# Reading a minibinder interface, change by change

The target was a bacterial DUF3806 domain-containing protein.

Target sequence: MSLKNLTIEELEEKFENFIFNIDDYLESFIDKAEEQGYNLDYSTNSLNDLENYLTKNKIDKDNDDVNDAAAYFGEVVRKNYGGNWICSLDIENNSLYYGKPVIVGHTQPKDLQLSPFDSVLIFVIRPRKNHFLKVVKNHIDPEELDLDEFPTENG

The starting design was a 68-residue minibinder: RKVYISFPIMTPEGLLKALAKLEERLEKLAAAASDGDEDAEEIIDIIEDIIEEAEDRYILKLYYEENQ

Co-folded model of the target and the binder:
């Protein structure tokens, strides 16, 4: 996939299509999970059922269900902590998220982005128990550490 | 005093160096925690979470480089 080759207008159009269809994606996804006994009720606790669904069904990085799971995770964050979806276009400060839907406004740093699509991608590549809950914890109640010692491309 | 993990654009080599520094700190803190230092245990948990975030960003960077 080559989001870097799309114009900003094309990225915004893809984002608006995502937002216009998100409820349909979620309804279909939640119904499939409920048929298997998972309870995706938008609570933070339901993130355990999301993990179990993805593991049980062996969802990989190439499966379209990754997108629906990302929509679900983002809505769990938005419904429990607030914020809004935006299209990430800040290539200087959030280059890994460029061109993807992200949540902002869910925590005190107003510009901090949470990328549900990348969070799900990481989980299906490298499953870890409580992955989505840890992502939420790190955004809502982060710990302090000095990161100045990390090298950057500009240093 | 909340610090969010934010890794600006890093080379894969830079990410590996950052992970190595965090692992070195963990070794010192593990020794203190073995001796019963509860503050060291809390700091270990924080550093382990940061290492996981750094590893996740490294995985994403490699994934997107392969799919470009």
């Amino acid at each position: 996939m080559s989001l870097k080759n799309l114009t900003i207008e094309e990225l915004e159009e893809k984002f608006e299509n995502f937002i216009f269809n998100i409820d349909d994606y979620l309804e279909s996804f939640i119904d499939k999970a409920e048929e298997q006994g998972y309870n995706l009720d938008y609570s933070t606790n339901s993130l355990n059922d999301l993990e179990n669904y993805l593991t049980k069904n062996k969802i990989d990085k190439d499966n379209d269900d990754v997108n629906d799971a990302a929509a679900y995770f983002g809505e769990v964050v938005r419904k429990n902590y607030g914020g809004n979806w935006i299209c990430s276009l800040d290539i200087e400060n959030n280059s890994l998220y460029y061109g993807k839907p992200v949540i902002v406004g869910h925590t005190q740093p107003k510009d901090l982005q949470l990328s549900p699509f990348d969070s799900v991608l990481i989980f299906v590549i490298r499953p870890r128990k409580n992955h989505f809950l840890k992502v939420v914890k790190n955004h809502i109640d982060p710990e302090e550490l000095d990161l100045d010692e990390f090298p950057t491309e500009n240093g | 005093r909340k610090v969010y993990i934010s890794f600006p654009i890093m080379t894969p080599e830079g990410l590996l160096k950052a992970l190595a520094k965090l692992e070195e700190r963990l070794e010192k803190l593990a020794a203190a925690a073995s001796d019963g230092d509860e503050d060291a245990e809390e700091i270990i948990d924080i550093i382990e979470d940061i290492i996981e975030e750094a590893e996740d960003r490294y995985i994403l960077k490699l994934y997107y480089e392969e799919n470009q």

The binder's second helix formed most of the interface. Its Glu52, Glu55 and Asp56 made salt bridges within a cluster of target residues, Arg126, Arg128 and Lys134. Its Ile59, Leu60 and Tyr63 covered the target helix bearing Leu121, Ile122 and Ile125, and its Tyr64 hydrogen-bonded to target Lys100 and Asp118. Binder Tyr4, Leu22 and Ile46 touched the target's C-terminal tail.

All structures and binding effects here were computed, not measured. Each step changed the binder, starting from the best design so far.

## 1. Y4F + I59A + K61R

This variant was probably a weaker binder than the start, which was kept. Binder Tyr4 had rested on target Pro142, and Ile59 on target Ile125 and Arg126, while position 61 had no steady partner. Alanine offers less hydrophobic surface, but no reliable pose emerged to test that explanation.

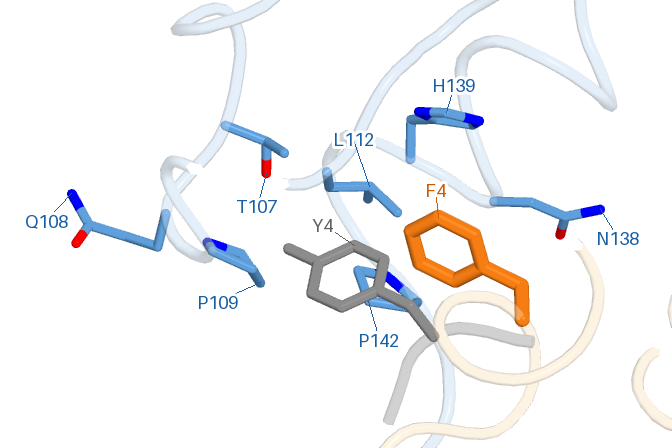
Y4F near target Pro109, Leu112 and Pro142, with the old side chain gray, the new one orange and target residues blue. Only one of the repeated predictions is pictured each time, with dashes for its possible hydrogen bonds; the description keeps to bonds found in a majority of the models.

## 2. K2H + V3L + E53Q

These changes were expected to strengthen the complex and were carried forward. In the binder's N-terminal loop, Leu3 packed against target Leu145 and Leu147, where valine had only grazed the tail; His2 had no steady contact. On helix 2, Gln53 gained a hydrogen bond to target Asn138. Either new interaction could have helped.

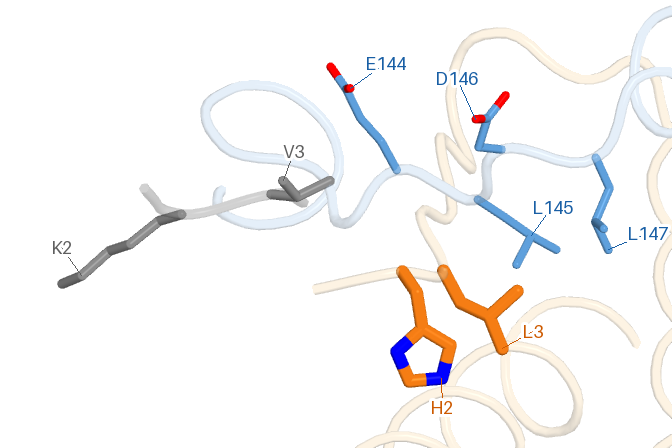
V3L and K2H beside target Glu144 to Leu147, with the old binder overlaid on the new pose.

## 3. K17I + A18M + L60I

The predicted interface was worse than that of the best design so far, so the changes were dropped. Binder positions 17 and 18 had lacked steady contacts, whereas Leu60 had nestled against target Asp118, Leu121 and Ile122. Isoleucine branches nearer the backbone and may have fitted poorly, though the variant's placement was uncertain.

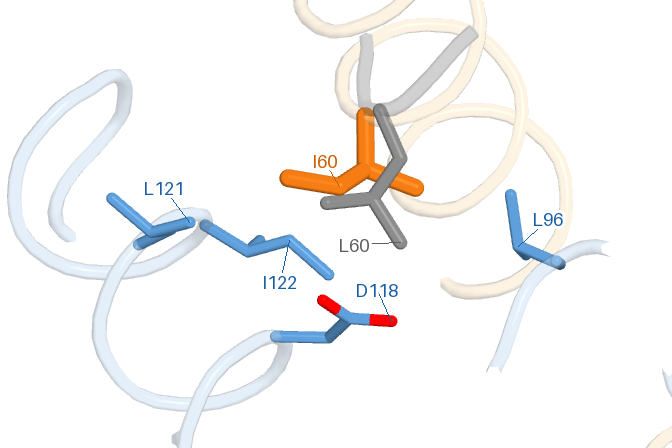
L60I with target Leu96, Asp118, Leu121 and Ile122.

## 4. S6R + A18L + I50H

Modelled binding was enhanced, and this became the best design so far. All three binder positions gained partners in the target's tail: Arg6 met Thr152, Leu18 met Phe150, and His50 packed against Glu143 and Leu145 while hydrogen-bonding to the Glu143 backbone. The pose shifted, adding contacts for the binder's N-terminal loop but breaking Gln53's hydrogen bond. Broader coverage of the tail plausibly outweighed the losses.

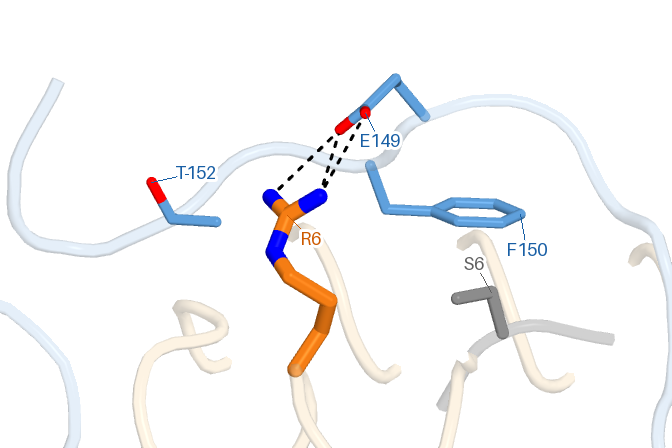
S6R near target Glu149, Phe150 and Thr152, with the old binder superimposed on the new pose.

## 5. H50F + Y64F

Predicted affinity decreased, and the variant was set aside. Binder Phe50 still touched target Leu145 but could not hydrogen-bond to Glu143. Binder Phe64, lacking tyrosine's hydroxyl, lost the hydrogen bonds to target Lys100 and Asp118. Polar groups on these rings apparently mattered, though their contributions were not separated.

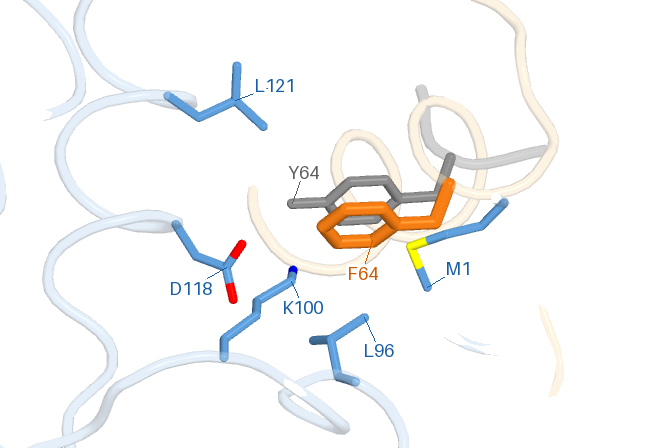
Y64F among target Leu96, Lys100, Asp118 and Leu121.

## 6. D49T + L60Y + Q68F

This variant was probably a far weaker binder and was discarded. Binder Asp49 and Gln68 had been marginal, but Leu60 had touched target Leu96, Asp118, Leu121 and Ile122. Tyrosine may have been too bulky there; without a dependable pose, that remained conjecture.

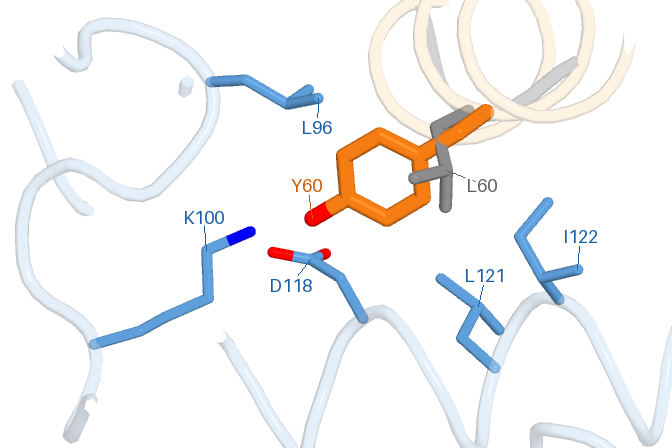
L60Y laid onto the earlier pose, beside target Leu96, Leu121 and Ile122.

## 7. Y4A + R6F + I59M

These changes were expected to weaken the complex and were not kept. Binder Ala4 no longer reached target Pro142, and position 6 traded target Thr152 for Leu147. Binder Met59 retained isoleucine's partners. Losing the ring at position 4 was one plausible cost, as was a lost backbone hydrogen bond between binder Glu52 and target Arg126.

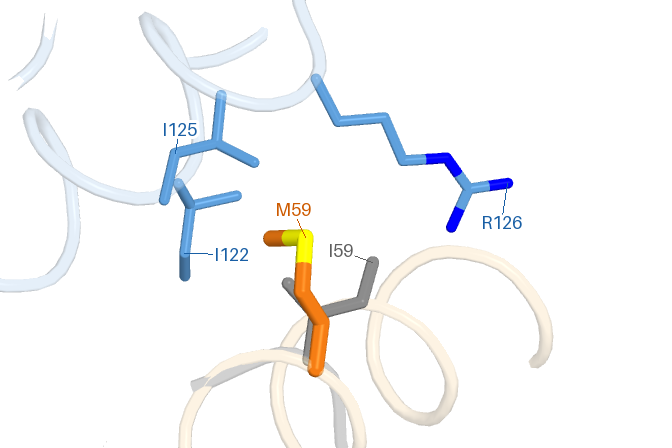
I59M against target Ile122, Ile125 and Arg126.

## 8. I5F + D56Q + R57E

The modelled interface was much worse, and the step 4 design stayed. Binder Gln56 still packed on target Ile122 but lost aspartate's salt bridges to Arg126 and Arg128. Binder Phe5 added target Leu112, and position 57 remained peripheral. Removing negative charge beside two arginines was the likeliest cause.

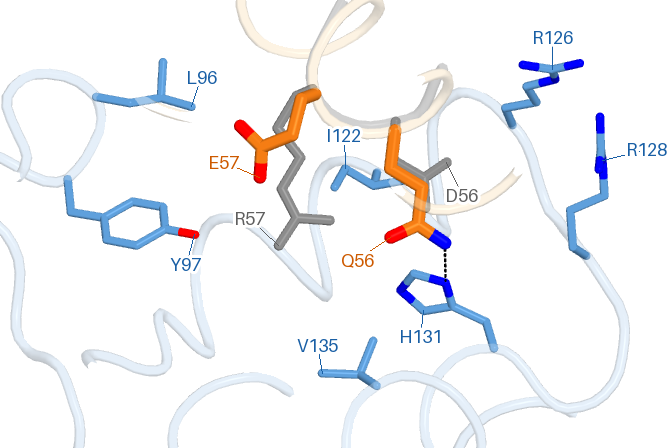
D56Q and R57E near target Leu96, Tyr97, Arg126 and Arg128.

## 9. I9R + R25P

Predicted binding was greatly diminished, so neither change survived. Binder Arg9 only brushed target Asn93, where isoleucine had packed. Proline, which lacks a backbone NH, may have distorted helix 1. The pose moved, and binder Tyr4 and Ile5 lost their packing while Phe7 found new partners.

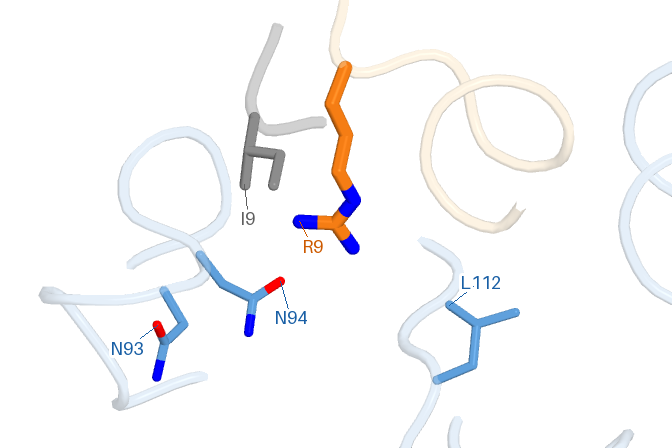
I9R near target Asn93, Asn94 and Leu112, with the old binder laid over the new pose.

## 10. Y4P + Y63F + Y64D

Computed affinity fell, and the variant was dropped. Binder Pro4 lost target Leu112 and Pro142, and Phe63 lost target Leu121. In a shifted pose, binder Asp64 formed a salt bridge to target Lys4, which seemed poor compensation for tyrosine's packing and hydrogen bonds.

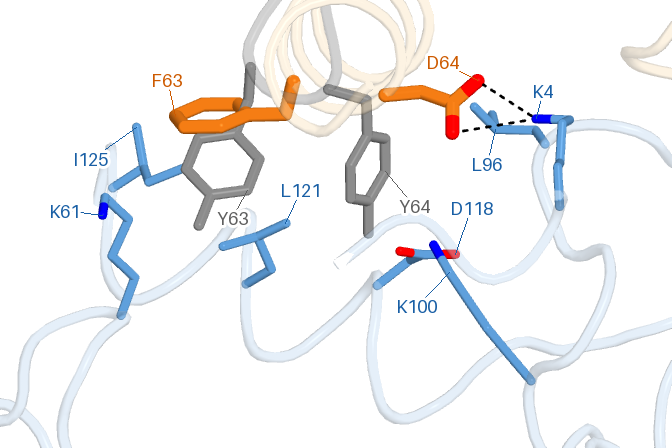
Y64D and Y63F with target Lys4, Lys61, Lys100, Asp118 and Leu121.

## 11. P8E + D49S

This variant was probably the stronger binder and became the best design so far. Binder Glu8 stayed against target Tyr97 but lost proline's backbone hydrogen bonds, and Ser49 still only skimmed target Asn138. Binder Tyr4 left target Leu112 and gained Glu143 and Glu144. These mixed effects did not clearly explain the gain.

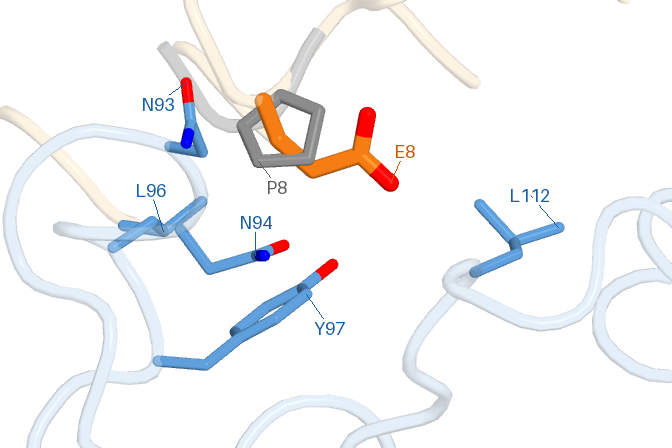
P8E near target Asn93, Leu96 and Tyr97.

## 12. R25K + L29I + I59P

These changes were expected to weaken the complex severely and were discarded. Binder Arg25 had packed on target Phe150, Leu29 had no steady partner, and Ile59 had covered target Ile125 and Arg126. No convincing pose was found. Proline within the main binding helix was the natural suspect.

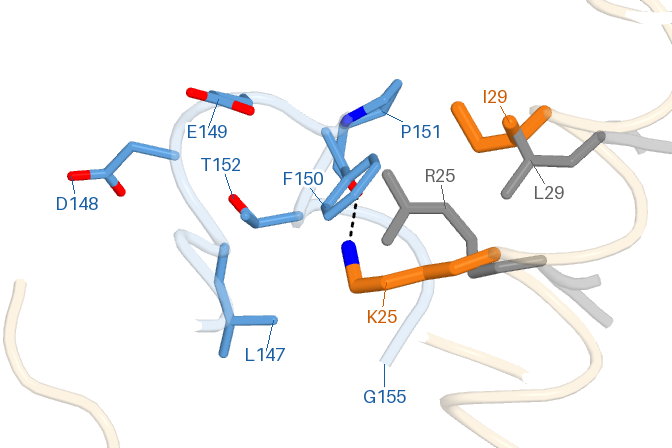
R25K and L29I near the target's tail, including Glu149 and Phe150.

## 13. E24L + E52Q

The predicted interface was far worse, and the step 11 design remained. Binder position 24 had no steady contact before or after. Binder Gln52 lost glutamate's salt bridges to target Arg128 and Lys134, along with a backbone hydrogen bond to Arg126. Because glutamine is similar in size, this strongly suggested that charge mattered.

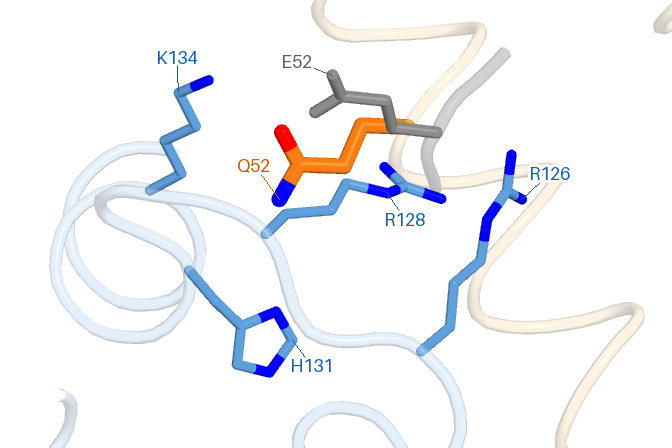
E52Q with target Arg126, Arg128, His131 and Lys134.

## 14. L3M + D56S + L60N

Modelled binding was sharply diminished, and the variant was set aside. Binder Leu3 had been marginal, but the other changes removed Asp56's charge beside target Arg126 and put a polar amide in Leu60's largely hydrophobic site. Either could have hurt, and the complex could not be modelled reliably.

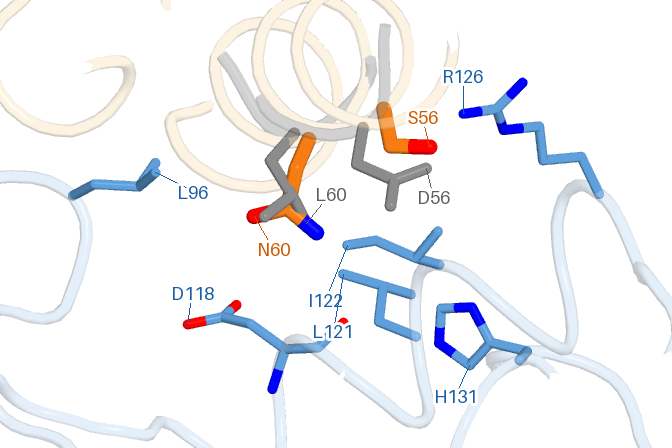
L60N and D56S placed on the earlier pose, near target Leu121, Ile122 and Arg126.

## 15. L22F + R57K

Predicted affinity increased, and both changes were kept. On helix 1, binder Phe22 packed against target Leu145 and Phe150, where leucine had hardly reached the tail. Nearby, binder Arg25 gained a salt bridge to target Glu149. Binder Lys57 made less contact with target Leu96 than arginine had, so the larger aromatic side chain was the likelier contributor.

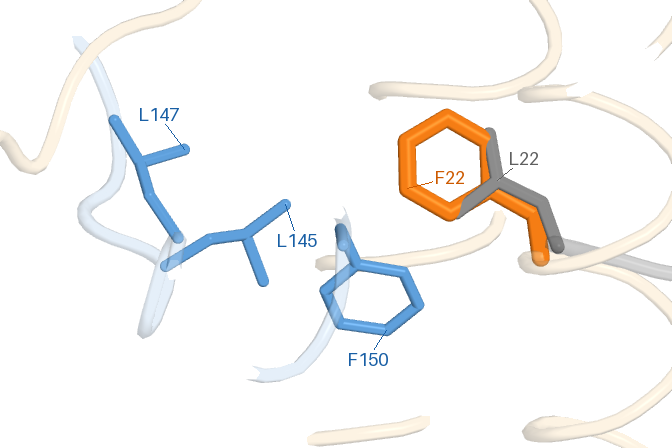
L22F beside target Leu145, Leu147 and Phe150.

## 16. I5L + K21R + I46P

This variant was probably weaker than the best design so far and was dropped. Binder Leu5 lost target Leu147 and Thr152, and Pro46 lost Leu145 while possibly straining helix 2. Binder Arg21 gained a hydrogen bond to the backbone of target Pro151, but the reduced tail packing may have counted for more.

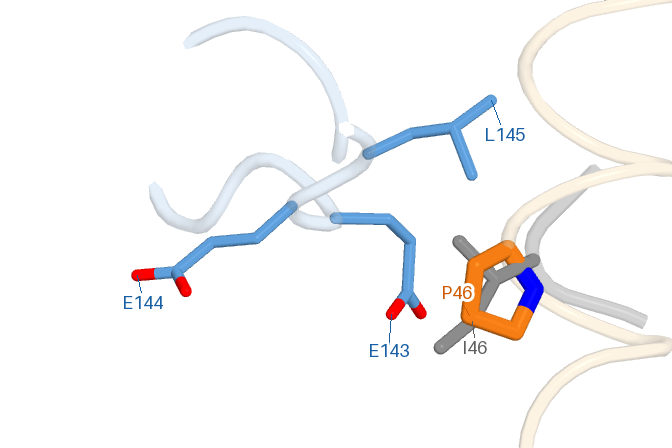
I46P next to target Glu143, Glu144 and Leu145.

## 17. L3G + K57H + K61H

These changes were expected to strengthen the complex and were retained. Binder Gly3 gave up packing on target Glu144 but kept its backbone hydrogen bond with Leu145, while binder Arg1 added backbone bonds to target Leu147 and Asp148. Binder His57 and His61 both packed on target Leu96, which the lysines had merely grazed, and His57 hydrogen-bonded to target Tyr97. Both regions may have contributed.

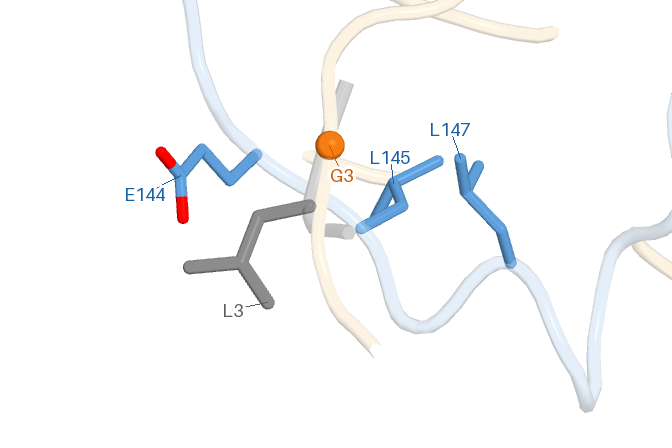
L3G alongside target Glu144, Leu145 and Leu147.

## What this target wants

The step 17 design, built through steps 2, 4, 11, 15 and 17, was the best overall. It was predicted to bind far better than the start, with a confidently modelled interface.

Final sequence: RHGYIRFEIMTPEGLLKLLAKFEERLEKLAAAASDGDEDAEEIIDIIESHIEQAEDHYILHLYYEENQ

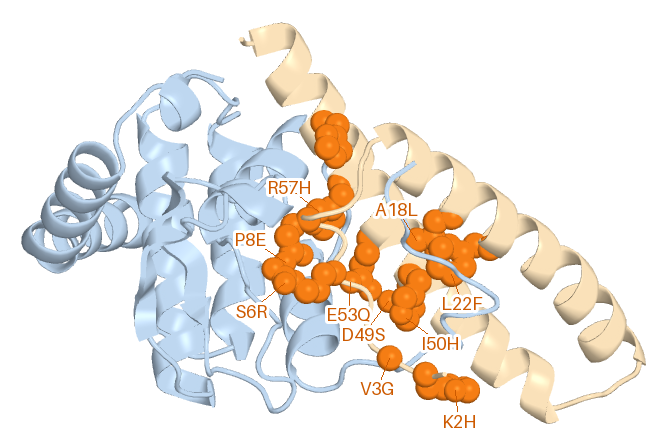
The final complex, with the target pale blue, the binder pale orange and side chains differing from the start as orange spheres.

Because changes came in groups, individual preferences were inferred. On the binder's second helix, the predictions favored acidic residues at 52 and 56, facing target Arg126, Arg128 and Lys134; Glu55, never varied, joined them. They favored Ile59 and Leu60 against the target's hydrophobic helix, Tyr63 beside them, and Tyr64 with its hydroxyl reaching target Lys100 and Asp118. Histidines at 57 and 61 suited target Leu96.

Along the target's tail, they favored backbone pairing by binder positions 1 and 3, tyrosine at 4, and hydrophobic side chains at 18 and 22 against target Phe150, with Phe22 and His50 covering target Leu145.

The predictions argued against neutralizing the acids, putting proline in either helix, and replacing the binder's Tyr4, Ile59, Leu60 or Tyr64: every variant that did so fared worse.